Q: The target is the N-terminal cyclin domain of human Cyclin-J: DIHQALRYKELKLPSYKGQSPQLSLRRYFADLIAIVSNRFTLCPSARHLAVYLLDLFMDRYDISIQQLHLVALSCLLLASKFEEKEDSVPKLEQLNSLGCMTNMNLVLTKQNLLHMELLLLETFQWNLC

The starting antibody Fv, with VH and VL each numbered sequentially, is: VH: QVQLVQSGAEVKKPGASVKVSCKASGYTSIYYLMHWVRQAPGQGLEWMGYILLYRGEEKYAQNFQDRVTMTRDTSISTAYMELSRLRSDDTAVYYCARESHELFNLALAYWGQGTTVTVSS VL: DIVMSQSPSSLSASVGDRVTITCKSSQSLYDPFLDNNGLAWYQQKPGKSPKLLIYWASTRASGVPDRFSGSGSGTDFTLTISSLQPEDFATYYCQQSYEDTTFGQGTKLEIK

Folding the sequences together gives this model.
């Protein structure tokens, strides 16, 4: 049961021990998640789960800041699918309409989000094993 | 390593249907897209669509939209492609293929051995 | 749909030759989120499944000899084989993965 595993994992988060640049990046993208979550009036549990997924991903992969924007948004989207009713889940068009997206000339595709959802689910499964 | 093993060759008459299977092994994940690609004799590669094993969500190429059905059985890590109302020009080798596990790599790294489907009267 | 056009359709070359195959897309394949181009090259020998050679326009897949290289960005891409070997005579396909999947029509490389 992926839903219960994700909730259990969130409650048992390992402490982040680093004093590295990754901590600064984590804070920046956690703040991004919070801002976007607030914009879509997502519940606190969706925001917290999104940050947990971000931490899992960053612990496993070393990726660029540009790529982390896709990751953070995808973590929030995946978390909202678990924590919110279907009609409250942000849609691709709504995400692409955000001011931060238009200011950076960034356009998410369905393929971006689909592949990121699969990658995040795979990453979580590896951490459970 | 990931291996994709497809069902055997089929000979069909026009108007019939064919269902090809593709079993993934060497990895236990169901979090991937299985693509289907066909190749008629002497022709190039033609994408038919994909199915997401996790949820059964599919997307079909426009040329196949009304005749193709993709399904899966996650308990045995197997995807299926069924093509209906077969015509002689559906004679081709049908491949399943999937992406690697490499981050952000959407290229088709793993291919099945191909299933030859011959449609003749 | 994104149209992929390969050039040439076929060519003949000798062992040791340098070979260049081009691929053009009807729209840019650059993904600003991923900071890469969704362009791959495949090799296919008769009776065999395609084999991935290059992804992200210029990254060699594992186990692919370094005589194969890819270049280009946006809409114009090139596959180069720097010194042709006997096992390189095959058909080569480009493929976009930016929006679903589309293959080029193929380039058949034959021994002269």
């Amino acid at each position: 049961d992926i839903h219960q595993a994700l909730r259990y994992k969130e409650l048992k988060l390992p402490s982040y021990k680093g004093q590295s640049p990754q901590l600064s990046l984590r804070r920046y993208f956690a703040d991004l998640i919070a801002i976007v979550s607030n914009r879509f009036t997502l519940c606190p549990s969706a925001r917290h789960l999104a940050v947990y997924l971000l931490d899992l991903f960053m612990d496993r992969y070393d990726i660029s800041i540009q790529q982390l924007h896709l990751v953070a948004l995808s973590c929030l989207l995946l978390a909202s699918k678990f924590e919110e009713k279907e009609d409250s889940v942000p849609k691709l068009e709504q995400l692409n309409s955000l001011g931060c997206m238009t200011n950076m000339n960034l356009v998410l595709t369905k393929q971006n989000l689909l592949h990121m959802e699969l990658l995040l689910l795979e990453t979580f499964q590896w951490n459970l094993c | 390593q990931v291996q994709l093993v497809q069902s055997g060759a089929e000979v069909k008459k026009p108007g019939a249907s064919v269902k090809v299977s593709c079993k993934a092994s060497g990895y236990t994940s169901i979090y991937y897209l299985m693509h289907w690609v066909r190749q008629a004799p002497g022709q190039g590669l033609e994408w038919m669509g994909y199915i997401l094993l996790y949820r059964g969500e599919e997307k079909y190429a426009q040329n196949f939209q009304d005749r193709v059905t993709m399904t899966r059985d996650t308990s045995i890590s197997t995807a299926y492609m069924e093509l209906s109302r077969l015509r002689s020009d559906d004679t081709a080798v049908y491949y399943c293929a999937r992406e690697s596990h490499e981050l952000f790599n959407l290229a088709l790294a793993y291919w099945g051995q191909g299933t030859t489907v011959t449609v003749s009267s | 749909d994104i149209v992929m056009s390969q050039s040439p359709s076929s060519l003949s070359a000798s062992v040791g030759d340098r070979v260049t195959i081009t691929c053009k897309s009807s729209q840019s394949l650059y993904d600003p989120f991923l900071d890469n181009n969704g362009l791959a090259w495949y090799q296919q020998k008769p009776g065999k499944s395609p084999k991935l050679l290059i992804y992200w326009a210029s990254t060699r897949a594992s186990g692919v000899p370094d005589r194969f290289s890819g270049s280009g960005s946006g809409t114009d891409f090139t596959l180069t084989i720097s010194s042709l070997q006997p096992e390189d005579f095959a058909t080569y396909y480009c493929q976009q993965s930016y929006e679903d999947t589309t293959f080029g029509q193929g380039t058949k490389l034959e021994i002269k």

A: All structures and binding effects here are a prediction model's presumably reasonable guesses, not measurements.

Q: What does VL G38L do?

A: VL Gly38, in CDR-L1, has no stable target contact. Predicted binding is unchanged, so glycine stays. Leucine makes no lasting contact either, which probably explains the indifference.

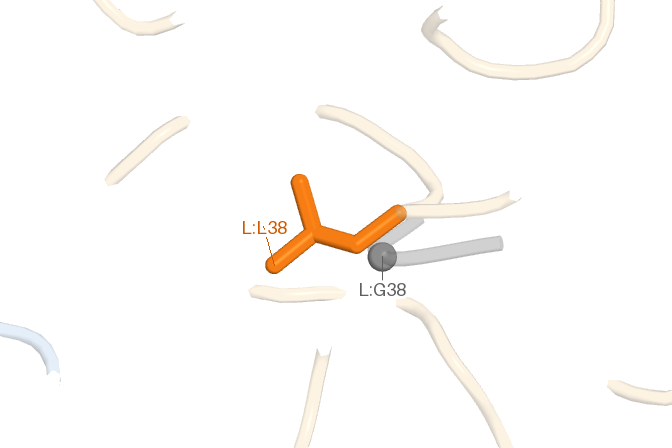
VL G38L, with the old residue gray and the new orange; target residues, otherwise blue, are too distant to appear. The close-ups each come from a single predicted structure, whose polar contacts are dashed; the description keeps to bonds found in a majority of the models.

Q: And VH L106Y + VL L34V?

A: VH Leu106 in CDR-H3 rests against target Gln111 and His115, while VL Leu34 touches target Leu70 and has a backbone hydrogen bond to Gln67. Predicted binding is improved, and this becomes the parent sequence. Tyrosine keeps the His115 contact and valine the Gln67 bond, while VL Phe33 gains its own backbone bond to Gln67. That may help, but neither substitution can be credited alone.

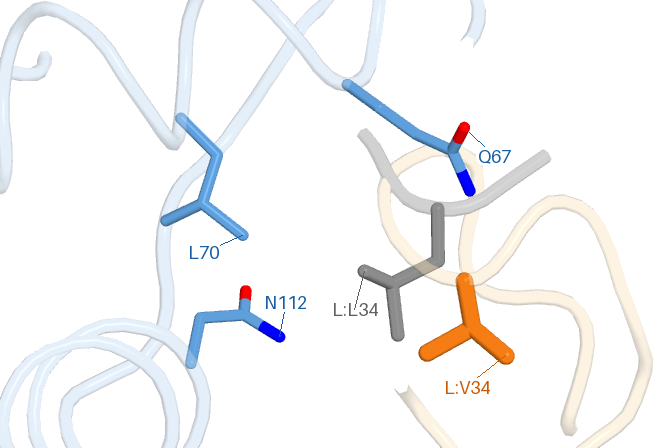
VL L34V beside target Gln67, Leu70 and Asn112.

Q: What about VL P32S + F33A?

A: VL Pro32 touches target Leu106, and VL Phe33 lies against target Leu70, Met101 and the Leu106–Leu108 loop. The pair is predicted to be neutral and is not kept. Serine hydrogen-bonds to target Gln66 and the Val107 backbone, perhaps offsetting the ring's lost packing.

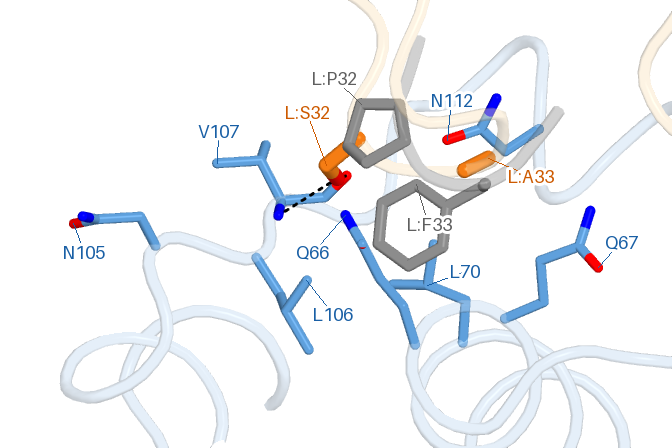
VL P32S + F33A near target Gln66, Leu70, Leu106 and Val107.

Q: How does VH Y31M fare?

A: VH Tyr31 in CDR-H1 covers Leu121, Glu122 and Gln125 on a target helix. Computed binding goes down, so tyrosine stays. Methionine misses Gln125, and VH Tyr27 loses its hydrogen bond to Glu122. A broad ring probably covers this surface better than a flexible chain.

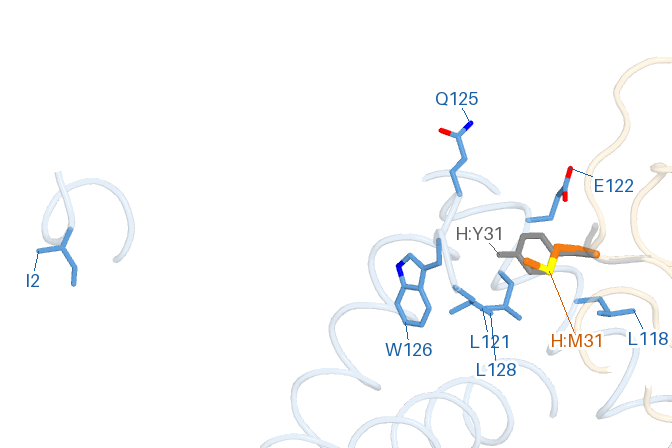
VH Y31M against target Leu121, Glu122 and Gln125.

Q: What happens with VL Y98F + E99D?

A: Both CDR-L3 residues graze target Gln111, and the tyrosine also brushes Thr109. Predicted affinity holds level, and the parent sequence stands. Both replacements only skim Gln111, so these conservative changes likely have little to disturb.

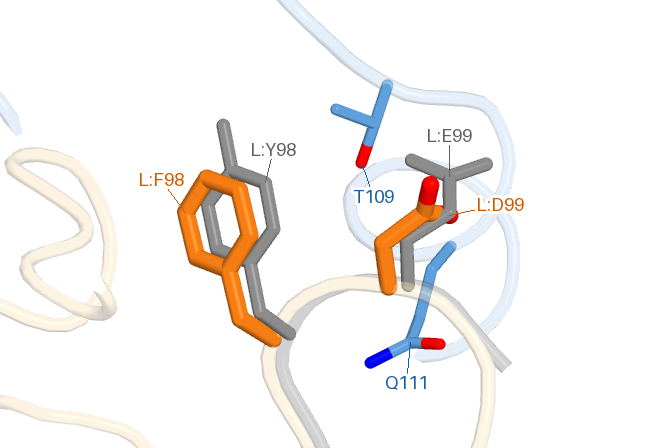
VL Y98F + E99D near target Thr109 and Gln111.

Q: And VH Y54N + Y106T?

A: VH Tyr54 in CDR-H2 contacts target Ile2 and Leu121, and VH Tyr106 meets target His115. The variant scores alongside the parent sequence and is set aside. Asparagine makes only glancing contact, but threonine still reaches His115, and VH Tyr31 gains a hydrogen bond to target Gln125. Neither replaced ring seems essential.

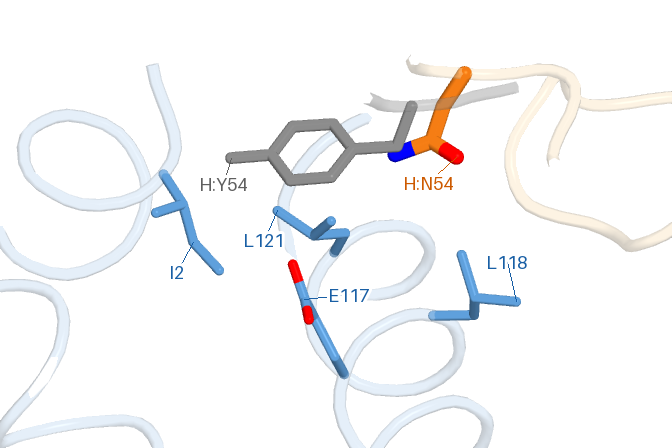
VH Y54N with target Ile2, Leu118 and Leu121.

Q: What does VL F33T do?

A: VL Phe33 has its backbone bond to target Gln67 and fills the hydrophobic patch around Leu70. Predicted binding is unchanged, so the substitution is dropped. Threonine retains Leu70 and hydrogen-bonds to the target Val107 backbone, plausibly trading packing for a polar contact.

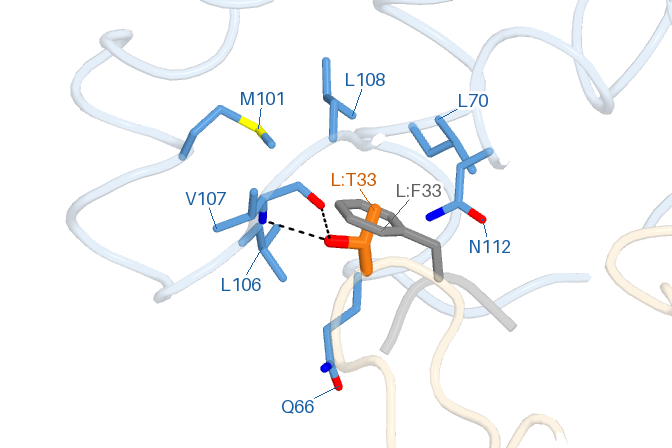
VL F33T among target Leu70, Met101, Val107 and Leu108.

Q: How about VH L33V + VL V34S?

A: VH Leu33 spans target Leu114, His115 and Leu118, while VL Val34 bonds through its backbone to target Gln67. The combination is predicted to be neutral and is not adopted. The shorter valine reaches only Leu114, and serine scarcely meets Gln67. New CDR-H1 contacts with target Glu122 and Asn127 may compensate.

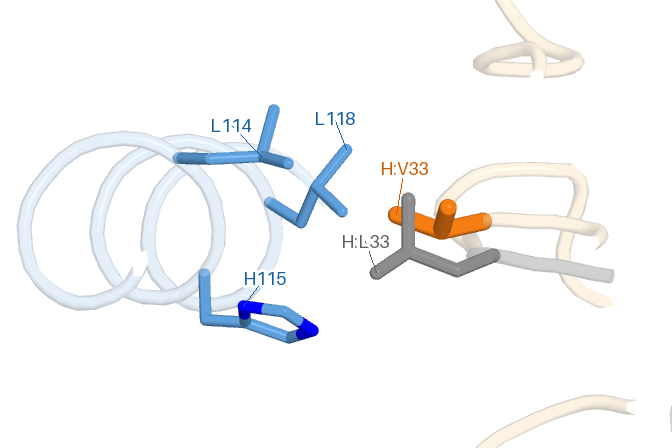
VH L33V facing target Leu114, His115 and Leu118.

Q: And VH L103P?

A: VH Leu103 in CDR-H3 sits against target Tyr61 and Leu119. Predicted affinity rises slightly, and proline is carried forward. It keeps both contacts, while VH Phe104 also reaches Leu119. Proline's restricted backbone may steady the loop.

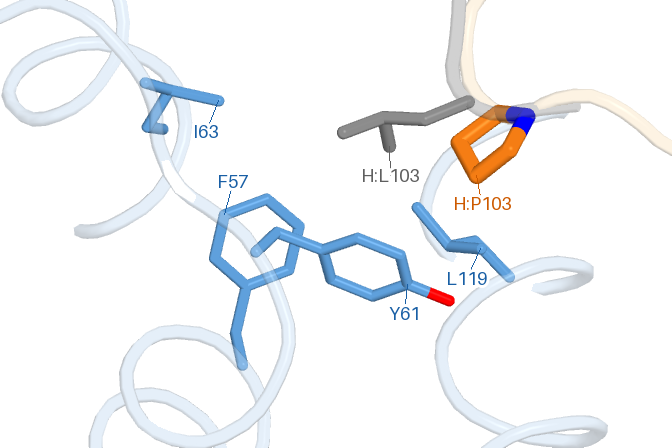
VH L103P beside target Tyr61 and Leu119.

Q: What comes of VH Y106P + VL Y98L?

A: VH Tyr106 leans on target His115, and VL Tyr98 now has a backbone hydrogen bond to target Gln111. The pair is predicted to be deleterious and is rejected. Both replacements hardly reach the target, and VH Glu99 stops packing against His115. A looser hold on this helix could be responsible, through either substitution.

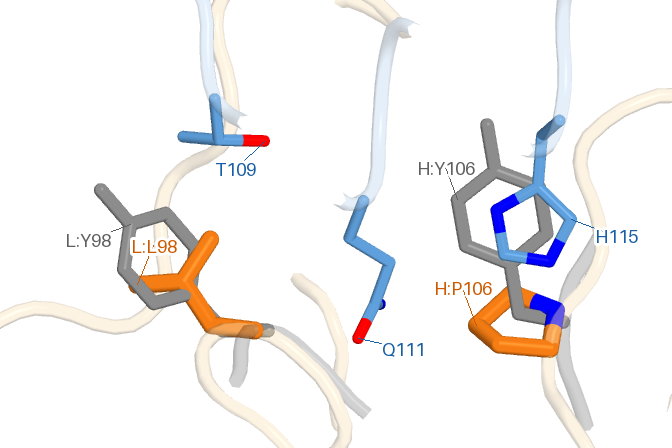
VH Y106P + VL Y98L near target Thr109, Gln111 and His115.

Q: What about VH Y31R + VL V34H?

A: VH Tyr31 contacts target Leu121 and Glu122, and VL Val34 has its bond to target Gln67. Predicted binding is reduced, so neither is kept. Arginine adds a salt bridge to Glu122 and further hydrogen bonds. Histidine touches Gln67, but VL positions 33 and 34 lose their backbone bonds to it. Those losses, or the missing tyrosine ring, may outweigh the gains.

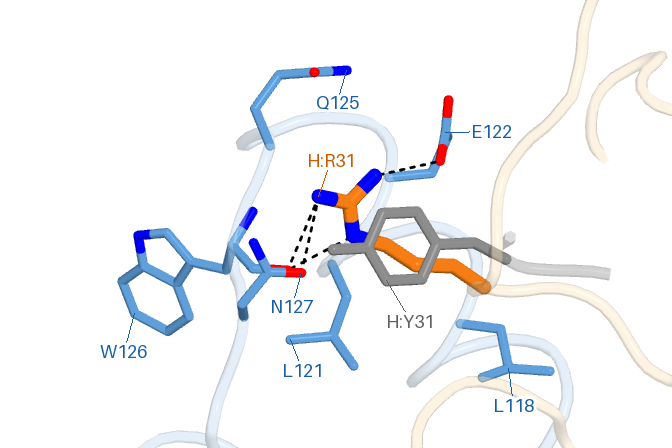
VH Y31R with target Glu122, Trp126 and Asn127.

Q: And VH L52M?

A: VH Leu52 in CDR-H2 touches target Leu118. Computed binding stays level, and leucine remains. Methionine also reaches target Leu114 and Glu117, but VL Tyr98 loses its bond to target Gln111, so the changes may cancel.

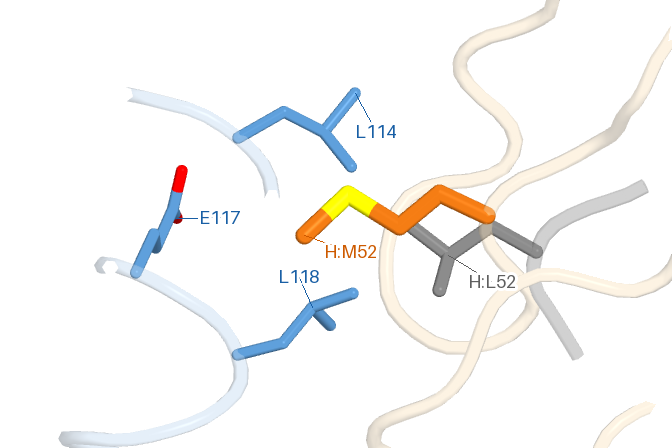
VH L52M against target Leu114, Glu117 and Leu118.

Q: How does VH R55Y + VL F33A fare?

A: VH Arg55 forms a salt bridge with target Glu117. VL Phe33 bonds to target Gln67 and touches Leu70, Leu108 and Asn112. The variant scores slightly above the parent sequence and replaces it. Tyrosine hydrogen-bonds to Glu117 and lies against it and target Leu118. Alanine makes little contact, but VH Phe104 now reaches Leu70. The added packing may outweigh the losses, though the two effects cannot be separated.

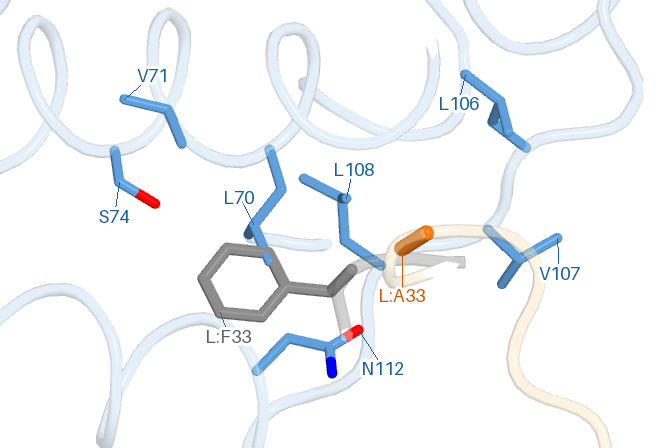
VL F33A near target Leu70, Leu108 and Asn112.

Q: What happens with VH Y55W + E99Q?

A: VH Tyr55 engages target Glu117 and Leu118, while VH Glu99 hydrogen-bonds to target His115. Predicted binding is unchanged, and the parent sequence is retained. Glutamine preserves the bond, suggesting that charge is dispensable there. Tryptophan has no stable contact, and the contacts do not explain why that costs so little.

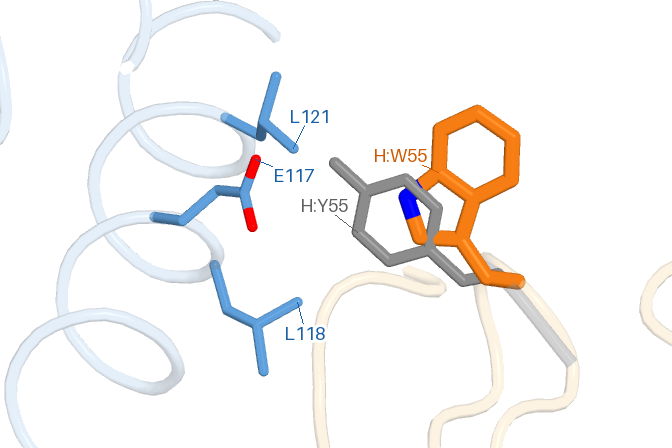
VH Y55W with target Glu117, Leu118 and Leu121.

Q: And VH L52V + VL P32S?

A: VH Leu52 now touches target Leu114, and VL Pro32 has a backbone bond to target Gln66. Computed binding goes up, and both substitutions are kept. Valine contacts target Leu114 and Leu118. Serine keeps the Gln66 bond, touches target Leu106 and hydrogen-bonds to the Val107 backbone, which proline cannot do as a donor. Either may contribute, since serine made these contacts in an earlier neutral pair.

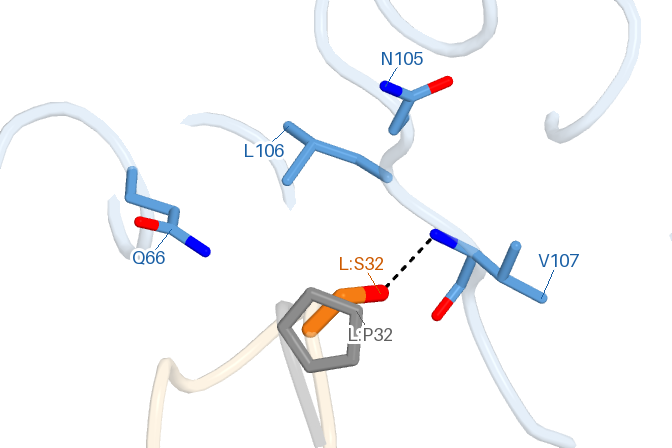
VL P32S beside target Gln66, Leu106 and Val107.

Q: What about VH V52I + H101D?

A: VH Val52 rests on target Leu114 and Leu118, and VH His101 grazes target Glu122. Predicted affinity falls, so the parent sequence stands. Isoleucine keeps both contacts and aspartate has no steady partner, while VH Tyr50, Tyr55 and Phe104 each lose some packing. Crowding by isoleucine or repulsion between aspartate and Glu122 could explain it.

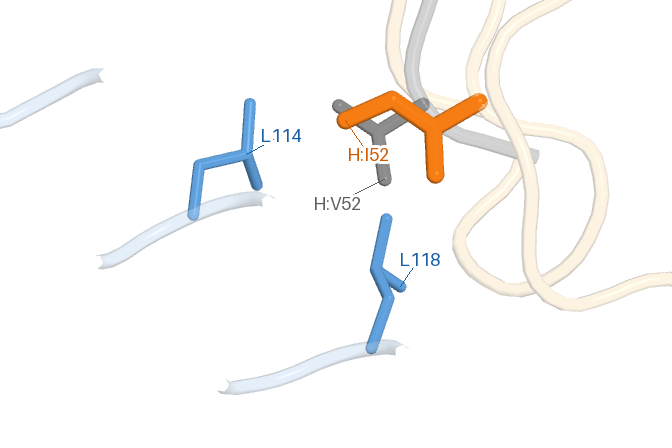
VH V52I against target Leu114 and Leu118.

Q: Which design is best overall?

A: It carries VH L52V + R55Y + L103P + L106Y and VL P32S + F33A + L34V. Its predicted binding is far better than the start's, with a confidently modelled interface: VH: QVQLVQSGAEVKKPGASVKVSCKASGYTSIYYLMHWVRQAPGQGLEWMGYIVLYYGEEKYAQNFQDRVTMTRDTSISTAYMELSRLRSDDTAVYYCARESHEPFNYALAYWGQGTTVTVSS VL: DIVMSQSPSSLSASVGDRVTITCKSSQSLYDSAVDNNGLAWYQQKPGKSPKLLIYWASTRASGVPDRFSGSGSGTDFTLTISSLQPEDFATYYCQQSYEDTTFGQGTKLEIK

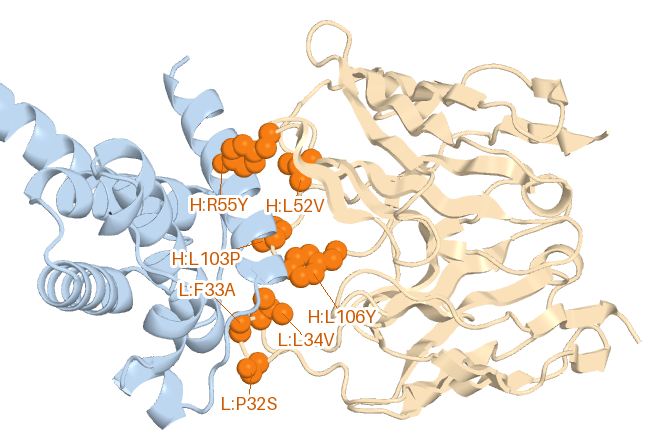
The final complex, with the target pale blue, the binder pale orange and the substituted side chains as orange spheres.

Q: What does this target want from a binder?

A: The predictions favor hydrophobic cover along target Leu114, Leu118 and Leu121, with tyrosine at VH 31 and, in the best combination, compact valine at VH 52 and tyrosine at VH 55. Proline at VH 103 suits target Tyr61 and Leu119, while VH 99 supplies a hydrogen-bond partner for target His115. Small residues at VL 32 to 34 fit well, bonding to target Gln66, Gln67 and Val107 without needing an aromatic ring.

The predictions disfavor methionine at VH 31. On the evidence of pairs only, they also argue against VH Y31R + VL V34H, VH Y106P + VL Y98L, and VH V52I + H101D.